Reshaping a minibinder against an Oenococcus DUF2187 protein

The target is a DUF2187 domain-containing protein from Oenococcus, and the sequence used here may be just one domain of it. The binder is a helical miniprotein of 65 residues.

Target sequence: MPLKPNELAEQNSRFRVGDVLLAEPYGGLQHPITGQVERIYEHSLLIEITDNQKDDQITVTEMNHRAVVPMDSVEIIKRGPKPKKTETDDDA

Starting binder: SRSERFKKFAAEQMAKVKDEKTLKELFVAALEIMGENGFFGDDEKLQKAILRLNRKRLKKIRAAQ

The two are predicted to dock like this:
Amino acid sequence: MPLKPNELAEQNSRFRVGDVLLAEPYGGLQHPITGQVERIYEHSLLIEITDNQKDDQITVTEMNHRAVVPMDSVEIIKRGPKPKKTETDDDA
Amino acid sequence: SRSERFKKFAAEQMAKVKDEKTLKELFVAALEIMGENGFFGDDEKLQKAILRLNRKRLKKIRAAQ
């Protein structure tokens, strides 16, 4: 089923909410972190930090376990759940 | 610049906050604004600056307790 133009733009993002990422140090963190994508922006991601090195623990707590990271310095290590909106076509 | 105006705004909002939970929520809100607006070339520096402001306010909150 062909996607509409705006859906093609959204599908061209290699990220989805719930993806688990390994992210390089950024924005006050000294070491790589693991985080789960909460929001996807044009060039960056808001993540919830789920794993971090001990030397960053105070900083991570101060950041409320949230960080913005650039898309070009992360690696997806686990995929989040599939988007649900395309499933409604099966009800007919 | 947009980055300096946002940093000033964040500092003003953080100065009003008197408890650690609200400060943590304000930090996340600042991250959301940074992601949505894209401060290209300034993004990492701005996140560091917001974190530094957050640390200063947290110290004052704890000292007042």

The site on the target spans strand residues such as Leu46 and Arg66 to Val68, a helical stretch around Thr59 to Met63, and loops carrying Tyr26, Gly27, Tyr41, His43 and Asn64. The binder meets it with its second and third helices and the loop between them. Nothing here is measured in a lab: all structures and effects on binding come from computation. Each round modifies the working design, the best sequence up to that point.

Round 1 tries p.Phe27Leu, and the complex is predicted to be far less stable. In the binder's second helix, Phe27 rests against the target's Met63, and with leucine there is no reliable binding pose. Aromatic rings pair well with methionine, and the smaller side chain probably cannot cover the same surface.

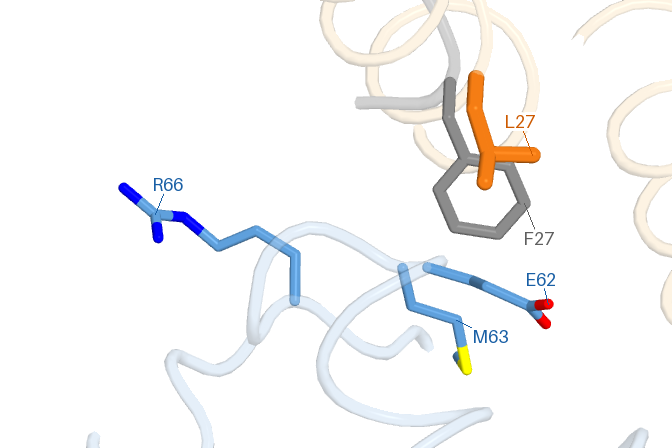
The binder's p.Phe27Leu near target Glu62, Met63 and Arg66, with the old side chain in gray, the new one in orange and target residues in blue. Dashes in these pictures mark polar contacts in a single prediction; the text follows the consensus of the predictions, so the two can differ.

After p.Leu46Ile in round 2, the binder is expected to hold the target more tightly than the working design does. Neither side chain at this third-helix position makes lasting contact with the target, so the interface offers no explanation. The binder's own packing may be involved. Ile46 is carried forward.

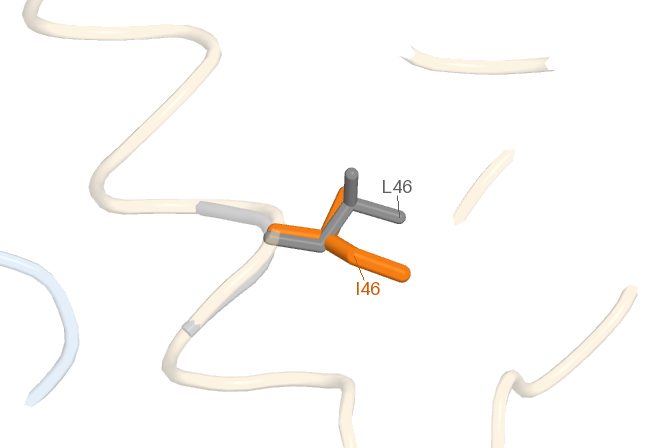
The binder's p.Leu46Ile, with no target residue near enough to draw.

In round 3, the p.Leu51Lys form performs far worse in prediction than the working design. Leu51, in the third helix, lies against the target's Thr59 and Met63, while the lysine variant cannot be placed with confidence. Burying a charge against methionine is the likely cost.

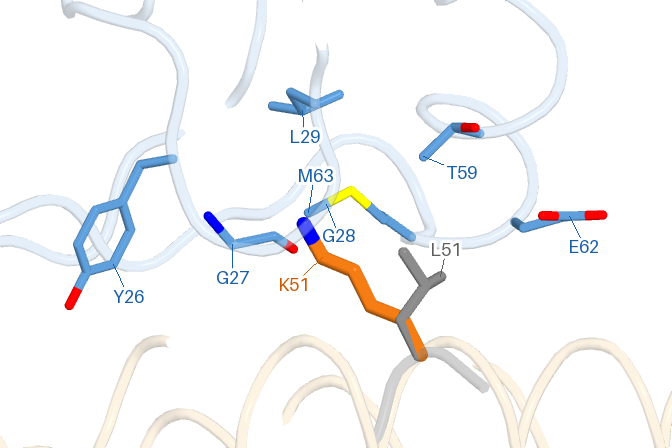
The binder's p.Leu51Lys, overlaid on the earlier pose, with target Tyr26 to Leu29, Thr59, Glu62 and Met63.

Following p.Arg55Gly in round 4, the modelled complex is much less stable. One turn beyond Leu51, the binder's Arg55 hydrogen-bonds to target Thr59 and both leans on Glu62 and forms a salt bridge with it. Glycine only grazes Glu62. Losing those interactions probably explains the drop, and glycine may also loosen the helix.

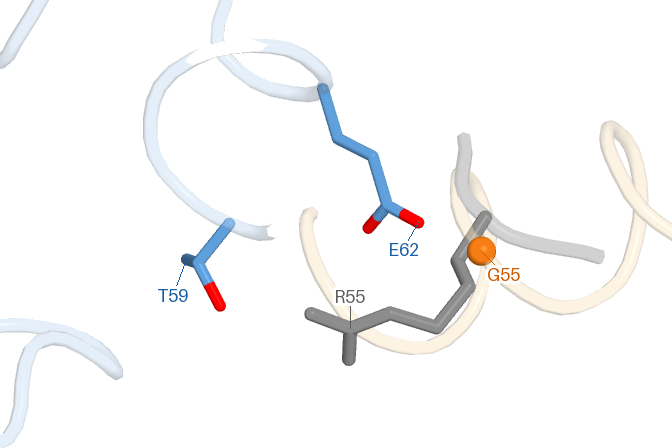
The binder's p.Arg55Gly beside target Thr59 and Glu62.

Round 5 brings p.Glu44Phe, and the predicted hold is far looser than the working design's. Early in the third helix, Glu44 sits against the target's Tyr26 and Gly27, with a hydrogen bond involving the backbone at each. Phenylalanine keeps only the packing with Tyr26. Binder Gln47 now reaches Tyr26 too, but binder Leu31 loses target Leu46, and binder Asn54 loses its bond to target Glu62. A ring seems a poor replacement for hydrogen bonds at this loop.

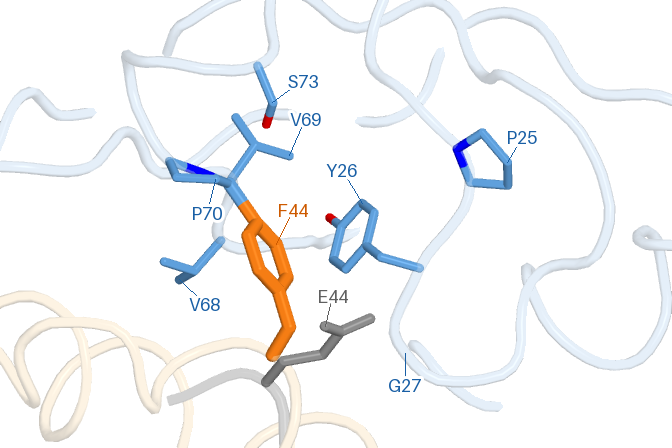
The binder's p.Glu44Phe among target Pro25 to Gly27, Val68 to Pro70 and Ser73.

The p.Asn54Leu form in round 6 is computed to perform better than the working design. Asn54, in the third helix, hydrogen-bonds to the backbone of target Glu62. Leucine gives up that bond and nestles against Glu62, which binder Leu58 now meets as well. Glutamate has a nonpolar stem beneath its charge, and covering it may be worth more than the bond. Leucine also suits a helix better. The substitution joins Ile46 in the working design.

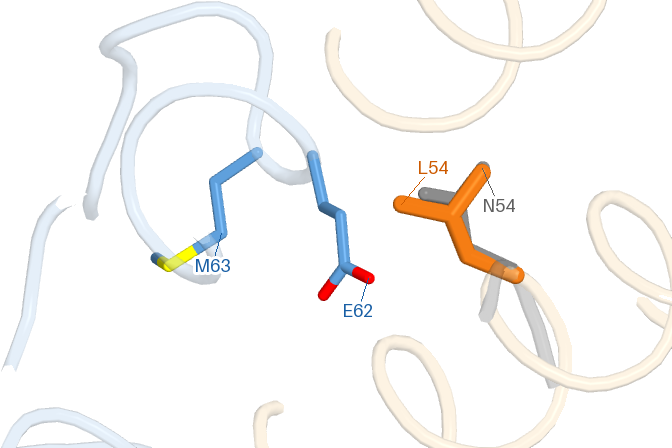
The binder's p.Asn54Leu beside target Glu62 and Met63.

Following p.Leu54Phe in round 7, the predicted complex is far less stable. The ring still touches target Glu62, but binder Leu58 no longer does. Being hydrophobic is apparently not enough here, and the bulkier side chain may hold the helix away from the target. Leu54 stays.

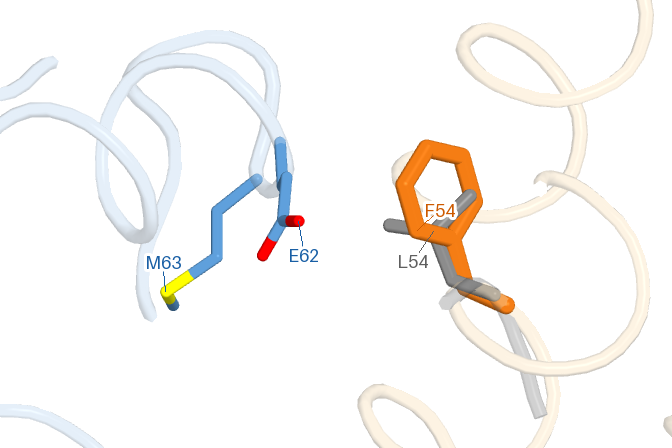
The binder's p.Leu54Phe beside target Glu62 and Met63.

After p.Glu44Val in round 8, the binder is predicted to grip much more loosely than the working design. Like phenylalanine, valine keeps contact with target Tyr26 but loses Gly27 and both hydrogen bonds. Packing also disappears between binder Gln47 and target Gly27, and between binder Arg55 and target Glu62. With small and large hydrophobic residues both faring badly, the missing polar interactions look like the common cause.

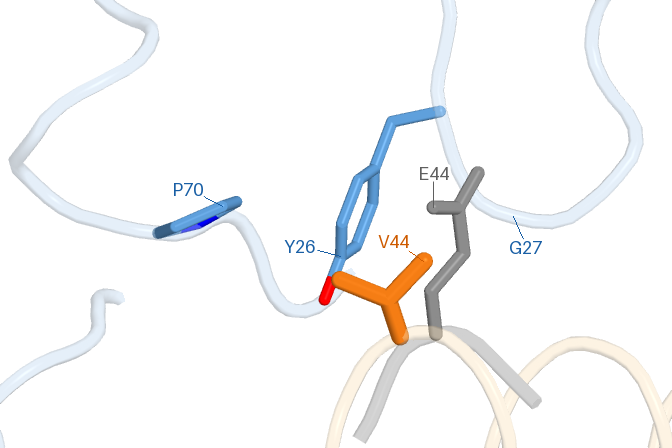
The binder's p.Glu44Val near target Tyr26, Gly27 and Pro70.

Round 9 combines p.Met34Tyr + p.Gly35Phe + p.Lys48Gln, and this form is expected to perform worse than the working design. In the second helix, Tyr34 loses the contact methionine has with target Val68. Phe35 settles against target Tyr41 and Val68, where glycine only brushes Tyr41 and Ser44. In the third helix, Gln48 meets target Gly27 as lysine does. Binder Lys24, Glu32 and Gln47 gain contacts, but binder Leu31 loses target Leu46, Arg66 and Ala67. The added bulk may lift Leu31 from its seat, though no single substitution can be blamed.

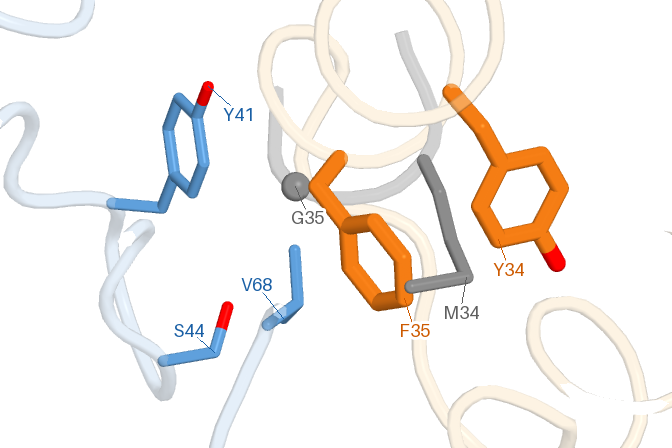
The binder's p.Met34Tyr + p.Gly35Phe near target Tyr41, Ser44 and Val68.

Following p.Ile50Leu in round 10, the modelled complex is about equally stable. Neither residue at this third-helix position consistently touches the target, so a neutral exchange of similar side chains is unsurprising. The working design is unchanged.

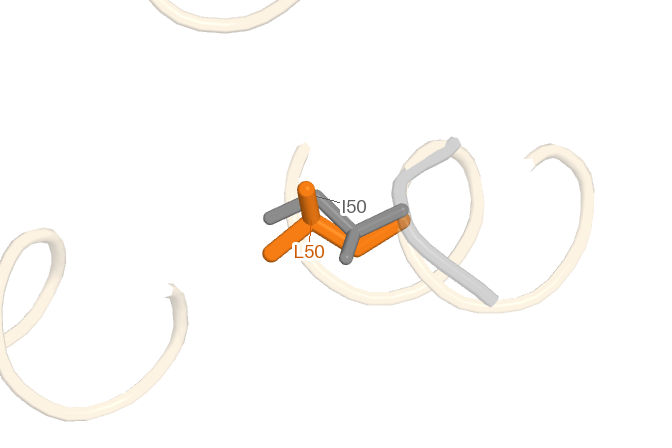
The binder's p.Ile50Leu, with no target residue close enough to show.

After p.Val28Thr in round 11, the expected hold is far looser than the working design's. Val28, in the second helix, fits against target Asn64 and Arg66, and the threonine variant has no dependable pose. The two side chains are nearly the same shape, which suggests that a hydroxyl is unwelcome in place of a methyl, even between polar neighbors.

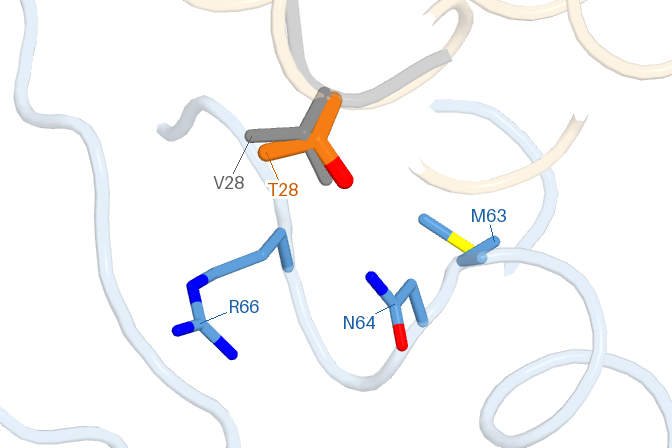
The binder's p.Val28Thr, overlaid on the earlier pose, with target Met63, Asn64 and Arg66.

In round 12, the p.Glu25Ser + p.Lys48Leu + p.Arg55Gln form performs far worse in prediction. In the working design, Glu25 of the second helix skims target Asn64, Lys48 lies against target Gly27, and Arg55 engages target Thr59 and Glu62. The variant's placement is too uncertain to read contacts from. Glutamine cannot form a salt bridge, so the result fits round 4, but the other two substitutions may contribute.

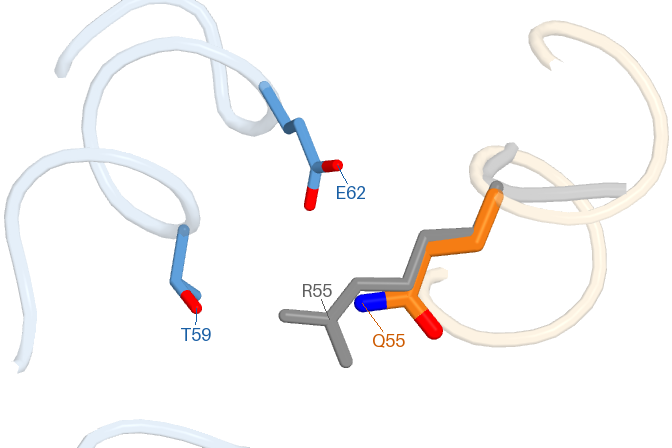
The binder's p.Arg55Gln, overlaid on the earlier pose, with target Thr59 and Glu62.

Following p.Asp43Phe in round 13, the computed complex is much less stable. Asp43, near the start of the third helix, only just reaches target Tyr26, whereas phenylalanine leans on target Ser44. That change alone does not explain so large a drop, although the rigid ring may fit the space poorly.

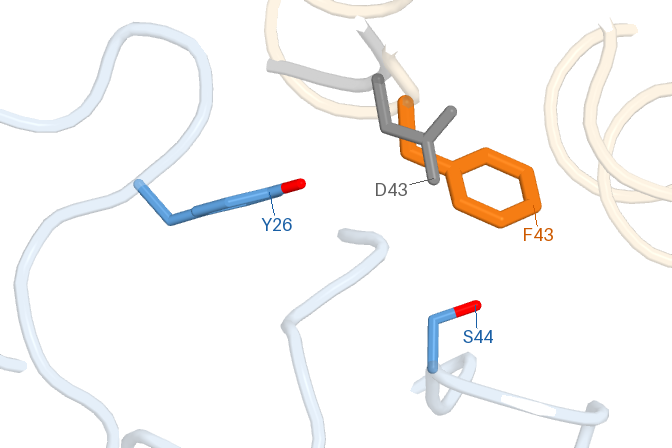
The binder's p.Asp43Phe near target Tyr26 and Ser44.

After p.Ile33Ala + p.Asp43Leu + p.Ile50Leu in round 14, the binder is predicted to hold on more tightly than the working design does. Positions 33, in the second helix, and 50 stay clear of the target. Leu43 turns aspartate's glancing contact into packing against target Tyr26 and Val68, a nonpolar pair that phenylalanine does not engage in this way. That is a plausible source of the gain, and p.Ile50Leu alone is neutral, but Leu43 is never tested apart from Ala33. All three are carried forward.

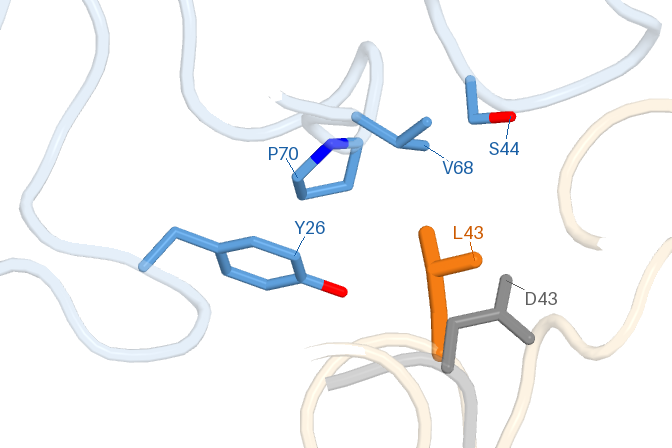
The binder's p.Asp43Leu among target Tyr26, Ser44, Val68 and Pro70.

Round 15 tests p.Phe40Asp, and this form is expected to perform on a par with the working design. In the loop between the two helices, phenylalanine and aspartate both lie against target His43. Such different residues doing equally well suggests that this contact does not need a ring. Phe40 remains.

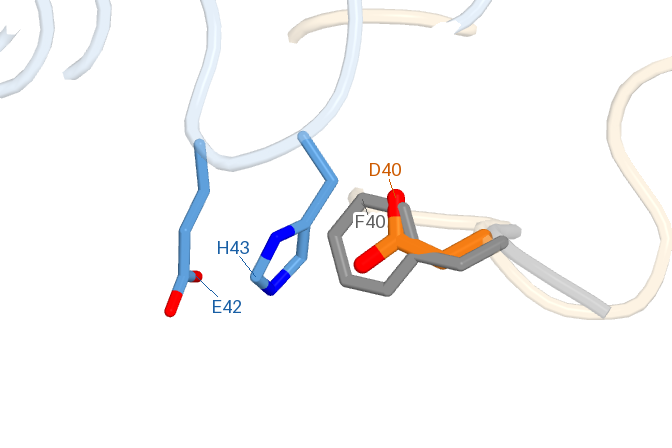
The binder's p.Phe40Asp beside target Glu42 and His43.

Following p.Leu31Ala in round 16, the predicted complex is far less stable. From the middle of the second helix, Leu31 covers target Leu46, Arg66, Ala67 and Val68. Alanine makes only faint contact with Leu46 and Val68. Binder Leu43 and Gln47 pick up contacts, but binder Leu51 loses target Met63, and binder Lys24 trades its hydrogen bond to target Thr61 for simple packing. Removing this central side chain probably leaves a gap that unsettles both helices.

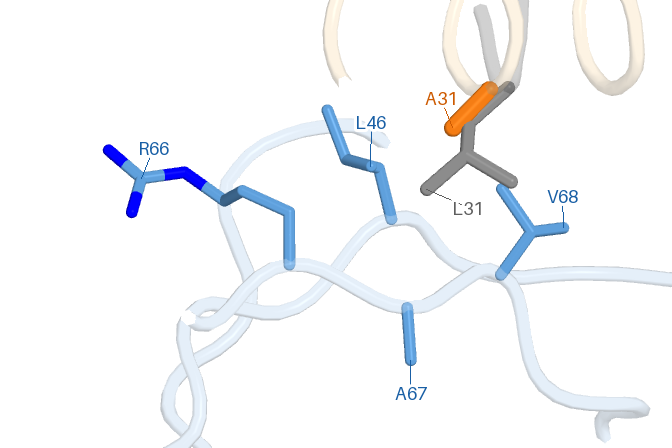
The binder's p.Leu31Ala facing target Leu46, Arg66, Ala67 and Val68.

After p.Phe40Ser + p.Glu44Asp + p.Gln47Arg in round 17, the modelled grip is much looser than the working design's. Ser40 still meets target His43. Asp44 loses both of glutamate's hydrogen bonds and scarcely reaches target Gly27. Arg47 keeps glutamine's bond to the backbone of target Val68, but its packing shifts from Gly27 and Val68 to Tyr26. Binder Leu43 gains target Pro70, while binder Arg55 loses its packing with target Glu62. Aspartate may simply be too short, though the three effects cannot be separated.

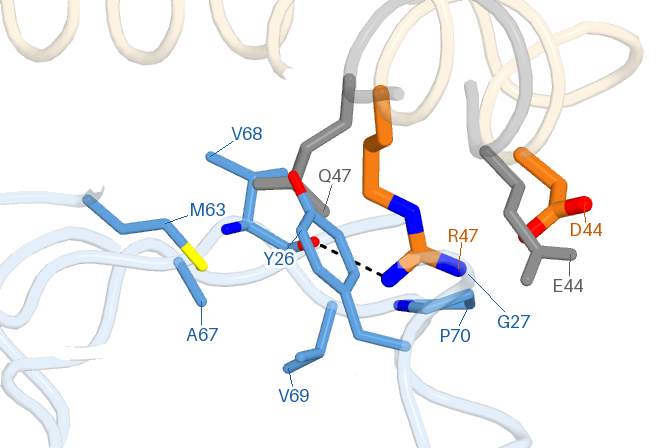
The binder's p.Glu44Asp + p.Gln47Arg among target Tyr26, Gly27, Met63 and Ala67 to Pro70.

The best design overall comes from round 14 and carries p.Ile33Ala + p.Asp43Leu + p.Leu46Ile + p.Ile50Leu + p.Asn54Leu. It is predicted to bind far better than the starting design, with a confidently modelled interface.

Final binder: SRSERFKKFAAEQMAKVKDEKTLKELFVAALEAMGENGFFGDLEKIQKALLRLLRKRLKKIRAAQ

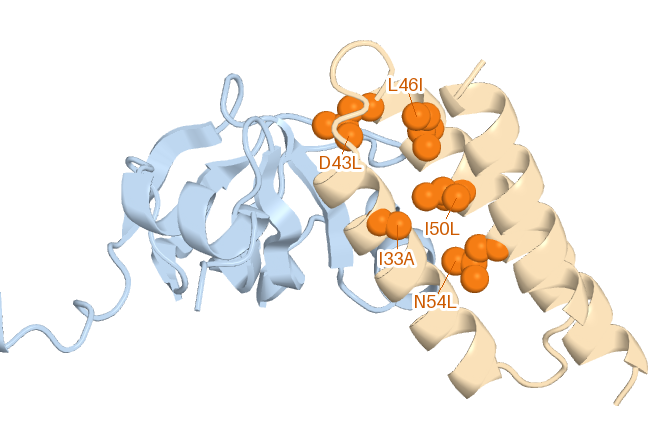
The whole final complex, with the target in pale blue, the binder in pale orange and side chains that differ from the start as orange spheres.

Against this target, the predictions favor a well-fitted nonpolar center: binder Leu31 on the target's strands, Phe27 and Leu51 around target Met63, and Val28 against target Asn64 and Arg66. On either side they favor long polar side chains, with binder Glu44 at the target's Tyr26 and Gly27 loop and binder Arg55 at target Thr59 and Glu62. Binder Gln47 adds a bond to the backbone of target Val68, though it is never varied alone.

At the edges, the predictions favor leucine at binder position 54 and, less certainly, at 43, while positions 40 and 50 tolerate the single substitutions tried. They argue against shrinking Phe27 or Leu31, putting polar groups at 28 or 51, giving up the hydrogen bonds of Glu44 or Arg55, and placing phenylalanine at 43 or 54.